# Nanobody mutations against a Lysobacter LprI-like protein

The target was a lysozyme inhibitor LprI-like N-terminal domain-containing protein from Lysobacter.

Target sequence: MTRPSYDHCLEQTEGVTPAIQECVDTEYEYQDKRLNDAYKALLTKLPQERHDGLREQQRAWIKKRDADCDTGPEPGQGQTLEANACLVDMTAARAGELEAMLAGA

Starting nanobody, numbered sequentially like the target: QVKLEESGGGSVQAGGSLRLSCAASGHTSLFGTWGWFRQVPGKEREGVARIERLFGETWYADSVRDRFTISQDNAKNTVYLQMNSLKLEDTAIYYCTLAQPPGYLSSSSYTVWGQGTQVTVSS

Modelled complex:
Amino acid sequence: MTRPSYDHCLEQTEGVTPAIQECVDTEYEYQDKRLNDAYKALLTKLPQERHDGLREQQRAWIKKRDADCDTGPEPGQGQTLEANACLVDMTAARAGELEAMLAGA
Amino acid sequence: QVKLEESGGGSVQAGGSLRLSCAASGHTSLFGTWGWFRQVPGKEREGVARIERLFGETWYADSVRDRFTISQDNAKNTVYLQMNSLKLEDTAIYYCTLAQPPGYLSSSSYTVWGQGTQVTVSS
Repeated sequence: MTRPSYDHCLEQTEGVTPAIQECVDTEYEYQDKRLNDAYKALLTKLPQERHDGLREQQRAWIKKRDADCDTGPEPGQGQTLEANACLVDMTAARAGELEAMLAGA
Repeated sequence: QVKLEESGGGSVQAGGSLRLSCAASGHTSLFGTWGWFRQVPGKEREGVARIERLFGETWYADSVRDRFTISQDNAKNTVYLQMNSLKLEDTAIYYCTLAQPPGYLSSSSYTVWGQGTQVTVSS
């Protein structure tokens, strides 16, 4: 789940692409750290026999992220912005999934 | 912010070897990919090699396969490119990257670029 501050940032851009990209960059940095922290915490909390399964799930997620957010070669400014927003959304969703696994563990 | 610092470039005779290093400072994602690109002035930059941080899977351009080896030391936040059997056509500016994929397929995602280091191969 992305933060309310992300939504507020986007509302203030009035559709100006460089301003939108600034909002996206800030949120991506937060969500990537959140995801990395959740993954590390899961490896600490889960028993060893569960680690390979977690690793394979993360591998599948990375492949899906890369496929879904791919710009292809020589993207335009709009395609780049869409890909970066895609990365934010997928990273936030995955961080939430791993945090839910931590709560259940 | 993440910064990349390259080292190891320089001049070498054809058939020789060089080892490039690139260290990252700042927070880096466990789910990203190290890459090396090169550019000859007047041409488009091209991907040379990449290594996925979490899984260690590698890719090499055909022109360097079996001569170059990419490796990583994630404890030191460092990637390496061992370049053997160097040829005149390997002369270029070499750039280190750290990217969320598909950064190795395009230059547009959250890719951090080093400043570049010159590699010059002479006969």

All structures and effects on binding were computed, and none was measured.

## Glycine in place of Ser29, asparagine in place of Phe55, threonine in place of Tyr110

The binder's Ser29 (CDR1) hydrogen-bonded to target Asp32, and Phe55 (CDR2) lay against target Arg55 and Arg59. Tyr110 (CDR3) hydrogen-bonded to target Asp25 and touched Tyr28, Asn84 and Leu87. The candidate showed a large predicted loss and could not be placed reliably, perhaps because all three side chains shrank.

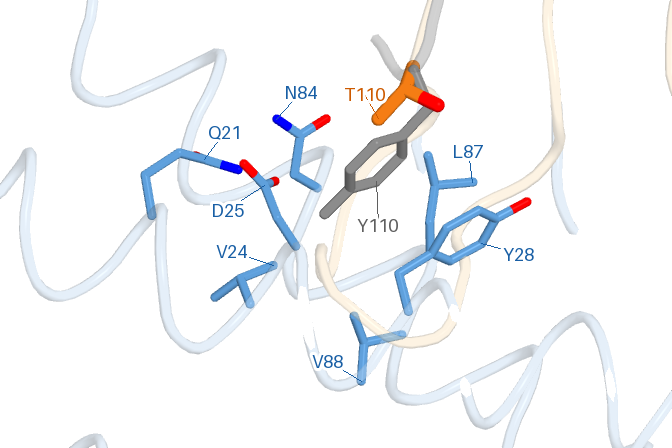
Threonine in place of Tyr110, overlaid on the earlier pose near target Asp25 and Tyr28, with the old side chain gray, the new orange and target residues blue. The close-ups each come from a single predicted structure, whose polar contacts are dashed; the discussion ignores those that don't recur across predictions.

## Methionine in place of Phe31, tyrosine in place of Phe55 and Ser108

Phe31 (CDR1) sat among target Leu35, Asn36, Tyr39, Gln58 and Ile62, its backbone bonded to Arg65. Binder Phe55 covered two target arginines, and Ser108 (CDR3) touched target Thr80. The calculation strongly disfavored this candidate and left its position uncertain. Flexible methionine may have filled the largely hydrophobic site less well than a ring.

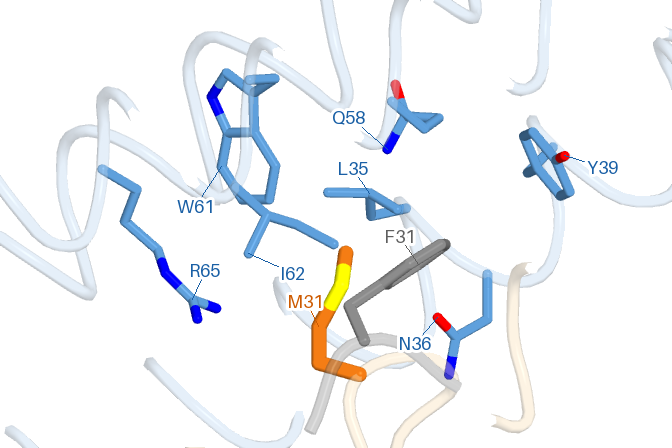
Methionine in place of Phe31, near target Leu35, Tyr39 and Ile62.

## Arginine in place of Leu30 and Gln100, aspartate in place of Glu57

Leu30 (CDR1) contacted target Tyr39 and Lys40, with a backbone bond to Asn36. Glu57 (CDR2) formed a salt bridge with target Arg59, and Gln100 (CDR3) hydrogen-bonded to target Tyr28. These mutations were predicted to impair binding severely, and no dependable complex emerged. Arginine may have been repelled by target Lys40, and aspartate may have lacked reach.

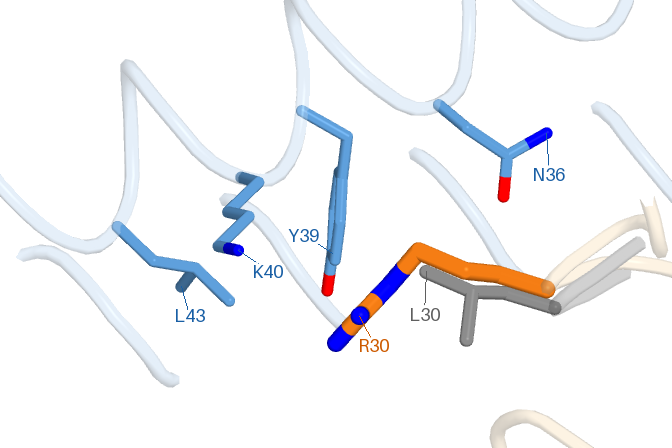
Arginine in place of Leu30, near target Tyr39 and Lys40.

## Lysine in place of Phe55, tryptophan in place of Ser106

Binder Phe55 rested on target Arg55 and Arg59, while Ser106 (CDR3) grazed target Pro75. The candidate came out far behind in the prediction, without a settled orientation. Lysine's positive charge beside two arginines was one plausible cause.

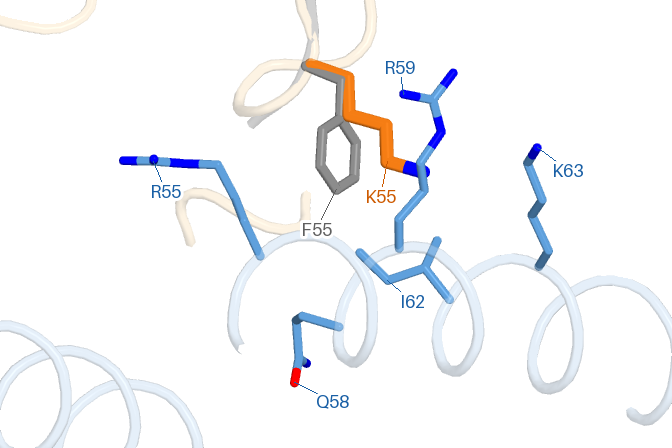
Lysine in place of Phe55, overlaid on the earlier pose near target Arg55 and Arg59.

## Aspartate in place of Ser29, leucine in place of Pro101

Ser29 hydrogen-bonded to target Asp32, and Pro101 (CDR3) leaned on target Arg65. A large predicted loss followed, with no trustworthy placement. Two facing aspartates could have repelled each other, and removing proline could have loosened the loop.

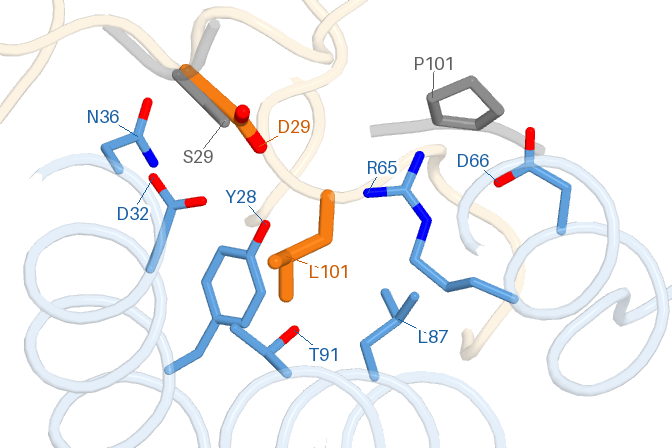
Aspartate in place of Ser29 and leucine in place of Pro101, overlaid on the earlier pose near target Asp32 and Arg65.

## Methionine in place of Leu30, aspartate in place of Phe55, arginine in place of Gln100

In the binder, Leu30 met target Asn36, Tyr39 and Lys40, Phe55 met target Arg55 and Arg59, and Gln100 bonded to target Tyr28. This candidate gave a predicted gain and became the best design so far.

Met30 kept leucine's contacts and lay more closely against target Asn36, while Asp55 formed a salt bridge with target Arg59. Arg100 kept its hydrogen bond and reached target Leu87 and Arg65, despite the latter's like charge. The salt bridge and added packing may have outweighed that repulsion, but no mutation was tested alone.

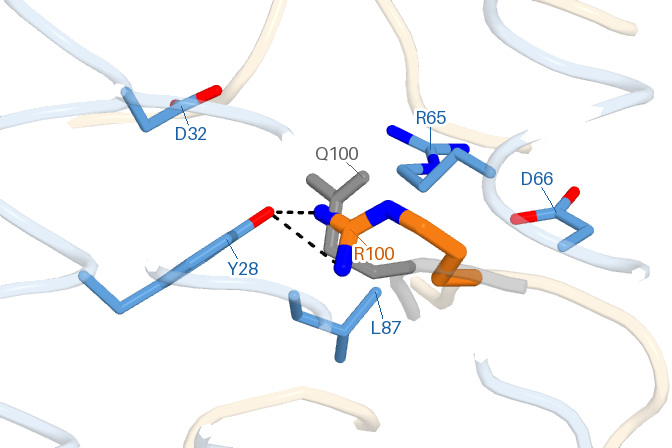
Arginine in place of Gln100, near target Tyr28, Arg65 and Leu87.

## Phenylalanine in place of Asp55, glutamine in place of Arg100, tyrosine in place of Gly103

Asp55 paired with target Arg59, Arg100 touched target Tyr28, Arg65 and Leu87, and Gly103 (CDR3) had no steady partner. The two reversions and the new tyrosine were together predicted to improve binding, and were carried forward with Met30.

The binder shifted. Tyr103 lay against target Thr71, Thr80, Ala83, Asn84 and Leu87, its backbone bonded to Gln21 and Asn84. Binder Phe55 covered target Arg55, Arg59 and Ile62, and binder Glu52 gained a salt bridge to Arg59, while Gln100 lost steady contact. The ring at 103 probably buried previously unused surface, although its effect was not isolated.

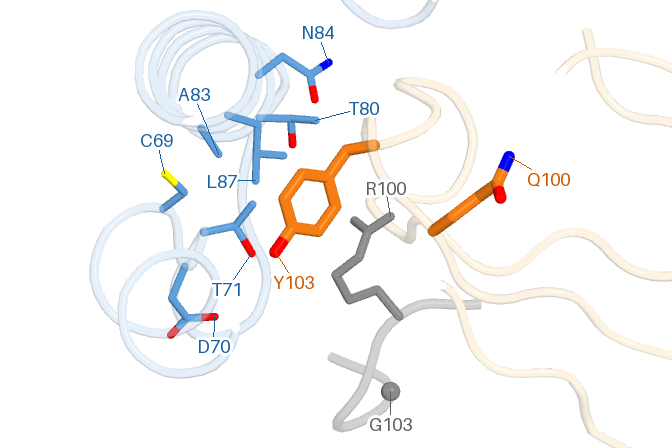
Tyrosine in place of Gly103 and glutamine in place of Arg100, with the old binder overlaid on the new pose near target Thr80, Asn84 and Leu87.

## Alanine in place of Pro102, arginine in place of Ser108

Pro102 (CDR3) sat against target Val24 and Tyr28, while Ser108 touched target Pro75 and hydrogen-bonded to Thr80. The pair was heavily disfavored by the calculation, which found no reliable arrangement. Alanine may have cost both packing and loop rigidity.

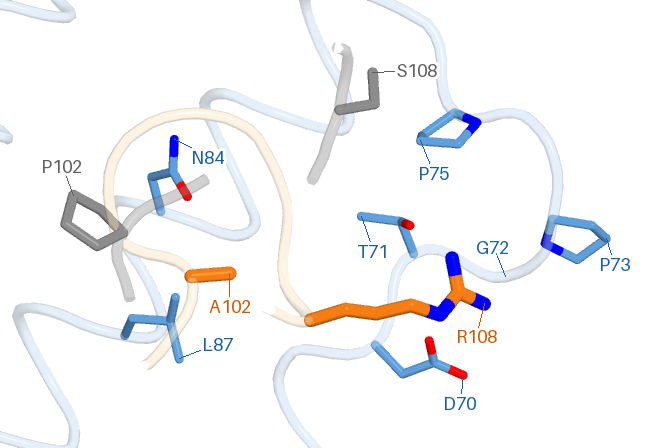
Alanine in place of Pro102 and arginine in place of Ser108, near target Pro75, Asn84 and Leu87.

## Lysine in place of His27 and Tyr103, asparagine in place of Tyr110

His27 (CDR1) touched target Glu29 and Lys33 and hydrogen-bonded to Asp32. Tyr103 covered the patch around target Asn84, and Tyr110 now bonded to target Asp66 and touched Leu87. The predicted loss was large and the placement uncertain, possibly because three rings gave way to polar side chains.

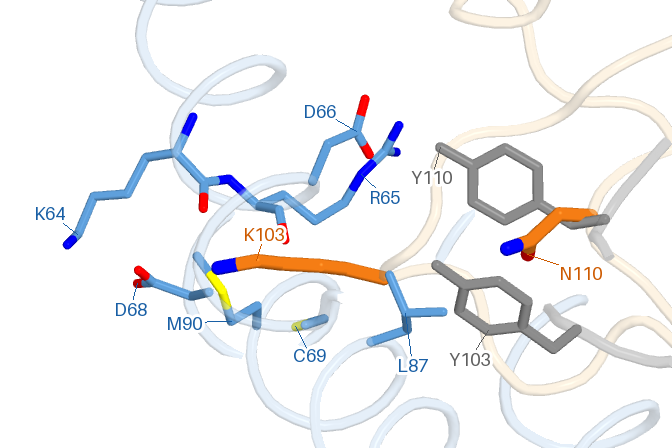
Lysine in place of Tyr103 and asparagine in place of Tyr110, overlaid on the earlier pose near target Asp66 and Leu87.

## Tyrosine in place of His27, leucine in place of Phe31, histidine in place of Tyr103

His27 bonded to target Asp32, Phe31 sat among target Leu35, Tyr39, Gln58 and Ile62, and Tyr103 spanned target Thr71 to Leu87. The candidate fell far behind in the prediction and lacked a convincing pose. Smaller side chains at 31 and 103 may have underfilled both sites.

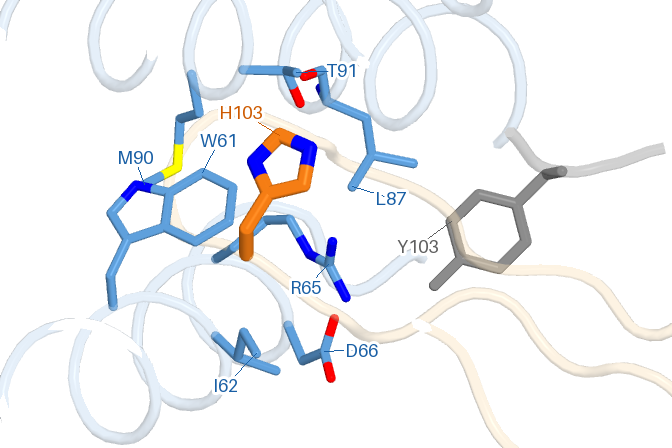
Histidine in place of Tyr103, overlaid on the earlier pose near target Arg65 and Leu87.

## Glutamate in place of Ser29, arginine in place of Leu105

Ser29 bonded to target Asp32. Leu105 (CDR3) nestled among target Thr17, Gln21, Thr80 and Leu81, with a backbone bond to Gln21. The mutations were predicted to impair binding greatly, leaving the complex unresolved. Likely causes were acid facing acid and a charge entering an uncharged patch.

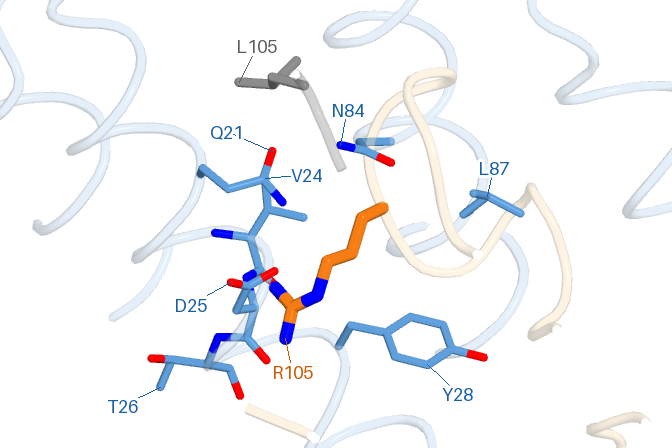
Arginine in place of Leu105, overlaid on the earlier pose near target Gln21 and Asp25.

## Isoleucine in place of Leu54 and Leu105

Leu54 (CDR2) touched target Tyr39, and Leu105 occupied the patch by target Thr17 and Leu81. Predicted binding was essentially unchanged, so the leucines stayed. Ile54 only brushed target Tyr39, whereas Ile105 kept leucine's contacts and added target Gln77. Similar size and hydrophobicity probably made the exchanges tolerable.

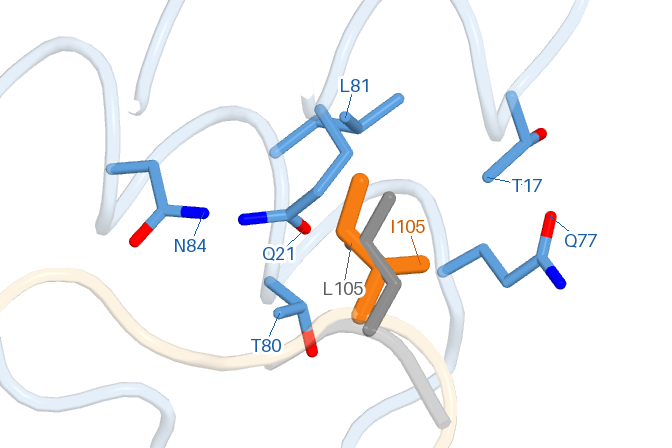
Isoleucine in place of Leu105, near target Thr17, Gln77 and Leu81.

## Tyrosine in place of Phe31, serine in place of Pro102, proline in place of Tyr110

Phe31 filled the site by target Leu35 and Ile62, Pro102 touched target Val24 and Tyr28, and Tyr110 met target Asp66 and Leu87. The calculation strongly disfavored the candidate.

The binder moved, and Ser102 and Pro110 had no steady partners. Tyr31 kept only target Ile62 and bonded to Asp32, which lost its bonds to binder His27 and Ser29. One new hydrogen bond apparently could not offset these losses.

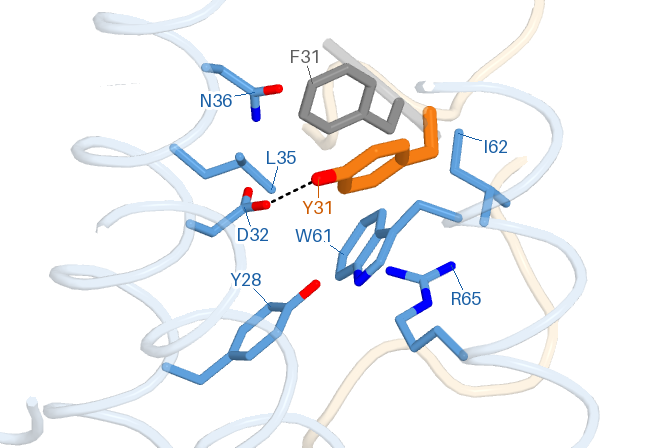
Tyrosine in place of Phe31, near target Asp32, Leu35 and Ile62.

## Tyrosine in place of His27 and Ser108, histidine in place of Met30

His27 bonded to target Asp32, Met30 lay along target Asn36, Tyr39 and Lys40, and Ser108 met target Pro75 and Thr80. The candidate came out about level in the prediction and was not adopted.

Tyr27 kept the bond to target Asp32, and His30 bonded to target Asn36 and Lys40. Tyr108 spread over target Pro75, Gly76, Gln77 and Thr80, but binder positions 30 and 31 both lost target Tyr39. Gains and losses may have canceled.

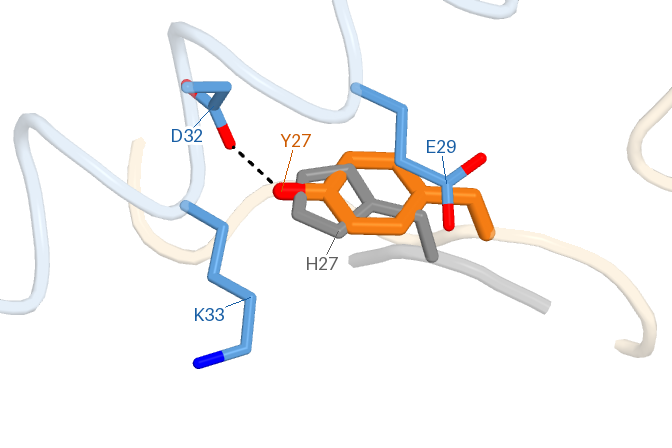
Tyrosine in place of His27, near target Glu29, Asp32 and Lys33.

## Arginine in place of Tyr104, phenylalanine in place of Tyr110

Tyr104 (CDR3) skimmed target Gln21 and Thr80, while Tyr110 bonded to target Asp66 and touched Leu87. The candidate came out ahead in the prediction and became the best design so far.

Arg104 only grazed target Thr80, and Phe110 kept target Leu87 without the hydrogen bond. Binder Pro102 gained target Asn84, while Leu105 lost its backbone bond to target Gln21. These contacts did not clearly explain the gain.

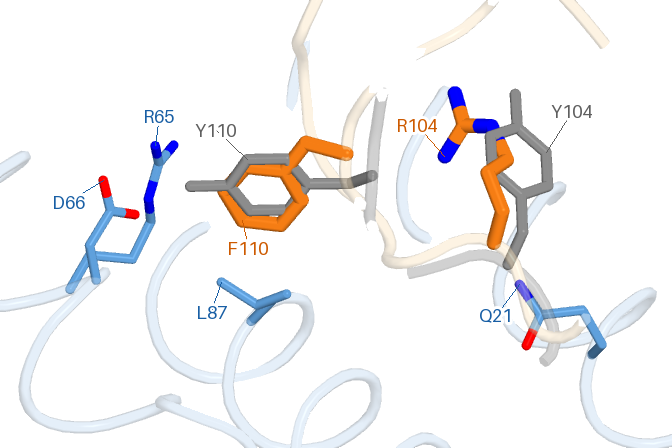
Arginine in place of Tyr104 and phenylalanine in place of Tyr110, near target Gln21, Asp66 and Leu87.

## Arginine in place of Pro101 and Phe110

Pro101 lay against target Tyr28, Arg65 and Leu87, and Phe110 also touched Leu87. The result was a large predicted loss. Both arginines formed salt bridges with target Asp25, but the binder shifted and its His27 lost target Glu29 and Asp32. The new charge pairs seemingly came at the expense of the wider fit.

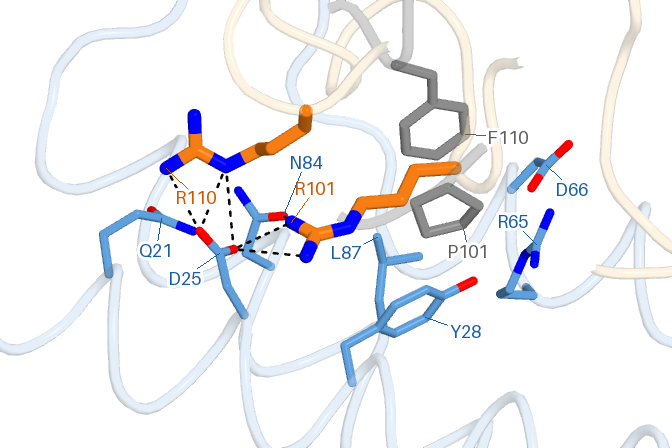
Arginine in place of Pro101 and Phe110, near target Asp25, Tyr28 and Leu87.

## Methionine in place of Phe31, glycine in place of Tyr103, valine in place of Leu105

These binder residues covered the patches around target Ile62, Asn84 and Leu81, respectively. The mutations were predicted to impair binding sharply, and no credible pose remained. Reduced packing at three sites was a likely reason.

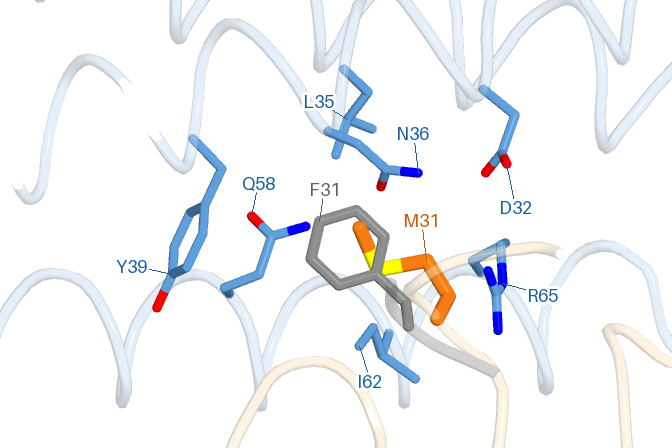
Methionine in place of Phe31, near target Leu35, Tyr39 and Ile62.

## Leucine in place of Glu52, tryptophan in place of Phe55, lysine in place of Tyr103

Glu52 (CDR2) paired with target Arg59, Phe55 covered target Arg55, Arg59 and Ile62, and Tyr103 lay by target Asn84. The candidate was strongly disfavored by the calculation and could not be positioned with confidence. Removing both a salt bridge partner and the ring at 103 may have been responsible.

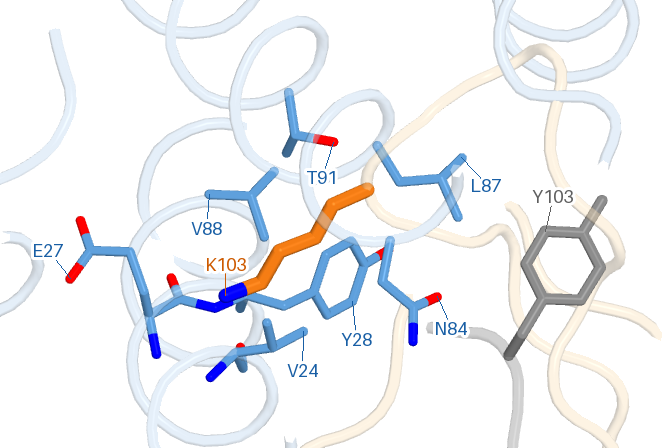
Lysine in place of Tyr103, overlaid on the earlier pose near target Tyr28, Asn84 and Leu87.

## The best design and the target's preferences

The best design carried methionine in place of Leu30, tyrosine in place of Gly103, arginine in place of Tyr104 and phenylalanine in place of Tyr110. It came out far ahead of the start in the prediction, with a confidently modelled interface.

Final sequence: QVKLEESGGGSVQAGGSLRLSCAASGHTSMFGTWGWFRQVPGKEREGVARIERLFGETWYADSVRDRFTISQDNAKNTVYLQMNSLKLEDTAIYYCTLAQPPYRLSSSSFTVWGQGTQVTVSS

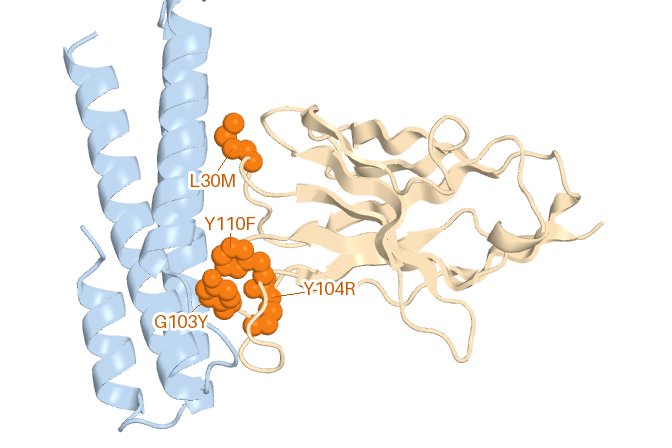
The final complex, with the target pale blue, the binder pale orange and side chains that differ from the start as orange spheres.

The predictions favored broad packing against the target's helices. In CDR3, this meant prolines at 101 and 102 against target Tyr28, tyrosine at 103 by target Asn84, leucine or isoleucine at 105 by target Leu81, and phenylalanine at 110 against target Leu87. In CDR1, they favored methionine at 30, phenylalanine at 31 by target Leu35 and Ile62, and neutral hydrogen-bond donors at 27 and 29 for target Asp32. In CDR2, target Arg59 was matched by glutamates at 52 and 57 and phenylalanine at 55, where aspartate also featured in a predicted gain.

The calculation disfavored candidates that put an acid at 29, a positive charge at 30, 55 or 105, or a small or polar residue at 110, as well as all that replaced Phe31, Tyr103 or either proline. Because mutations always came in combination, these preferences remained inferences.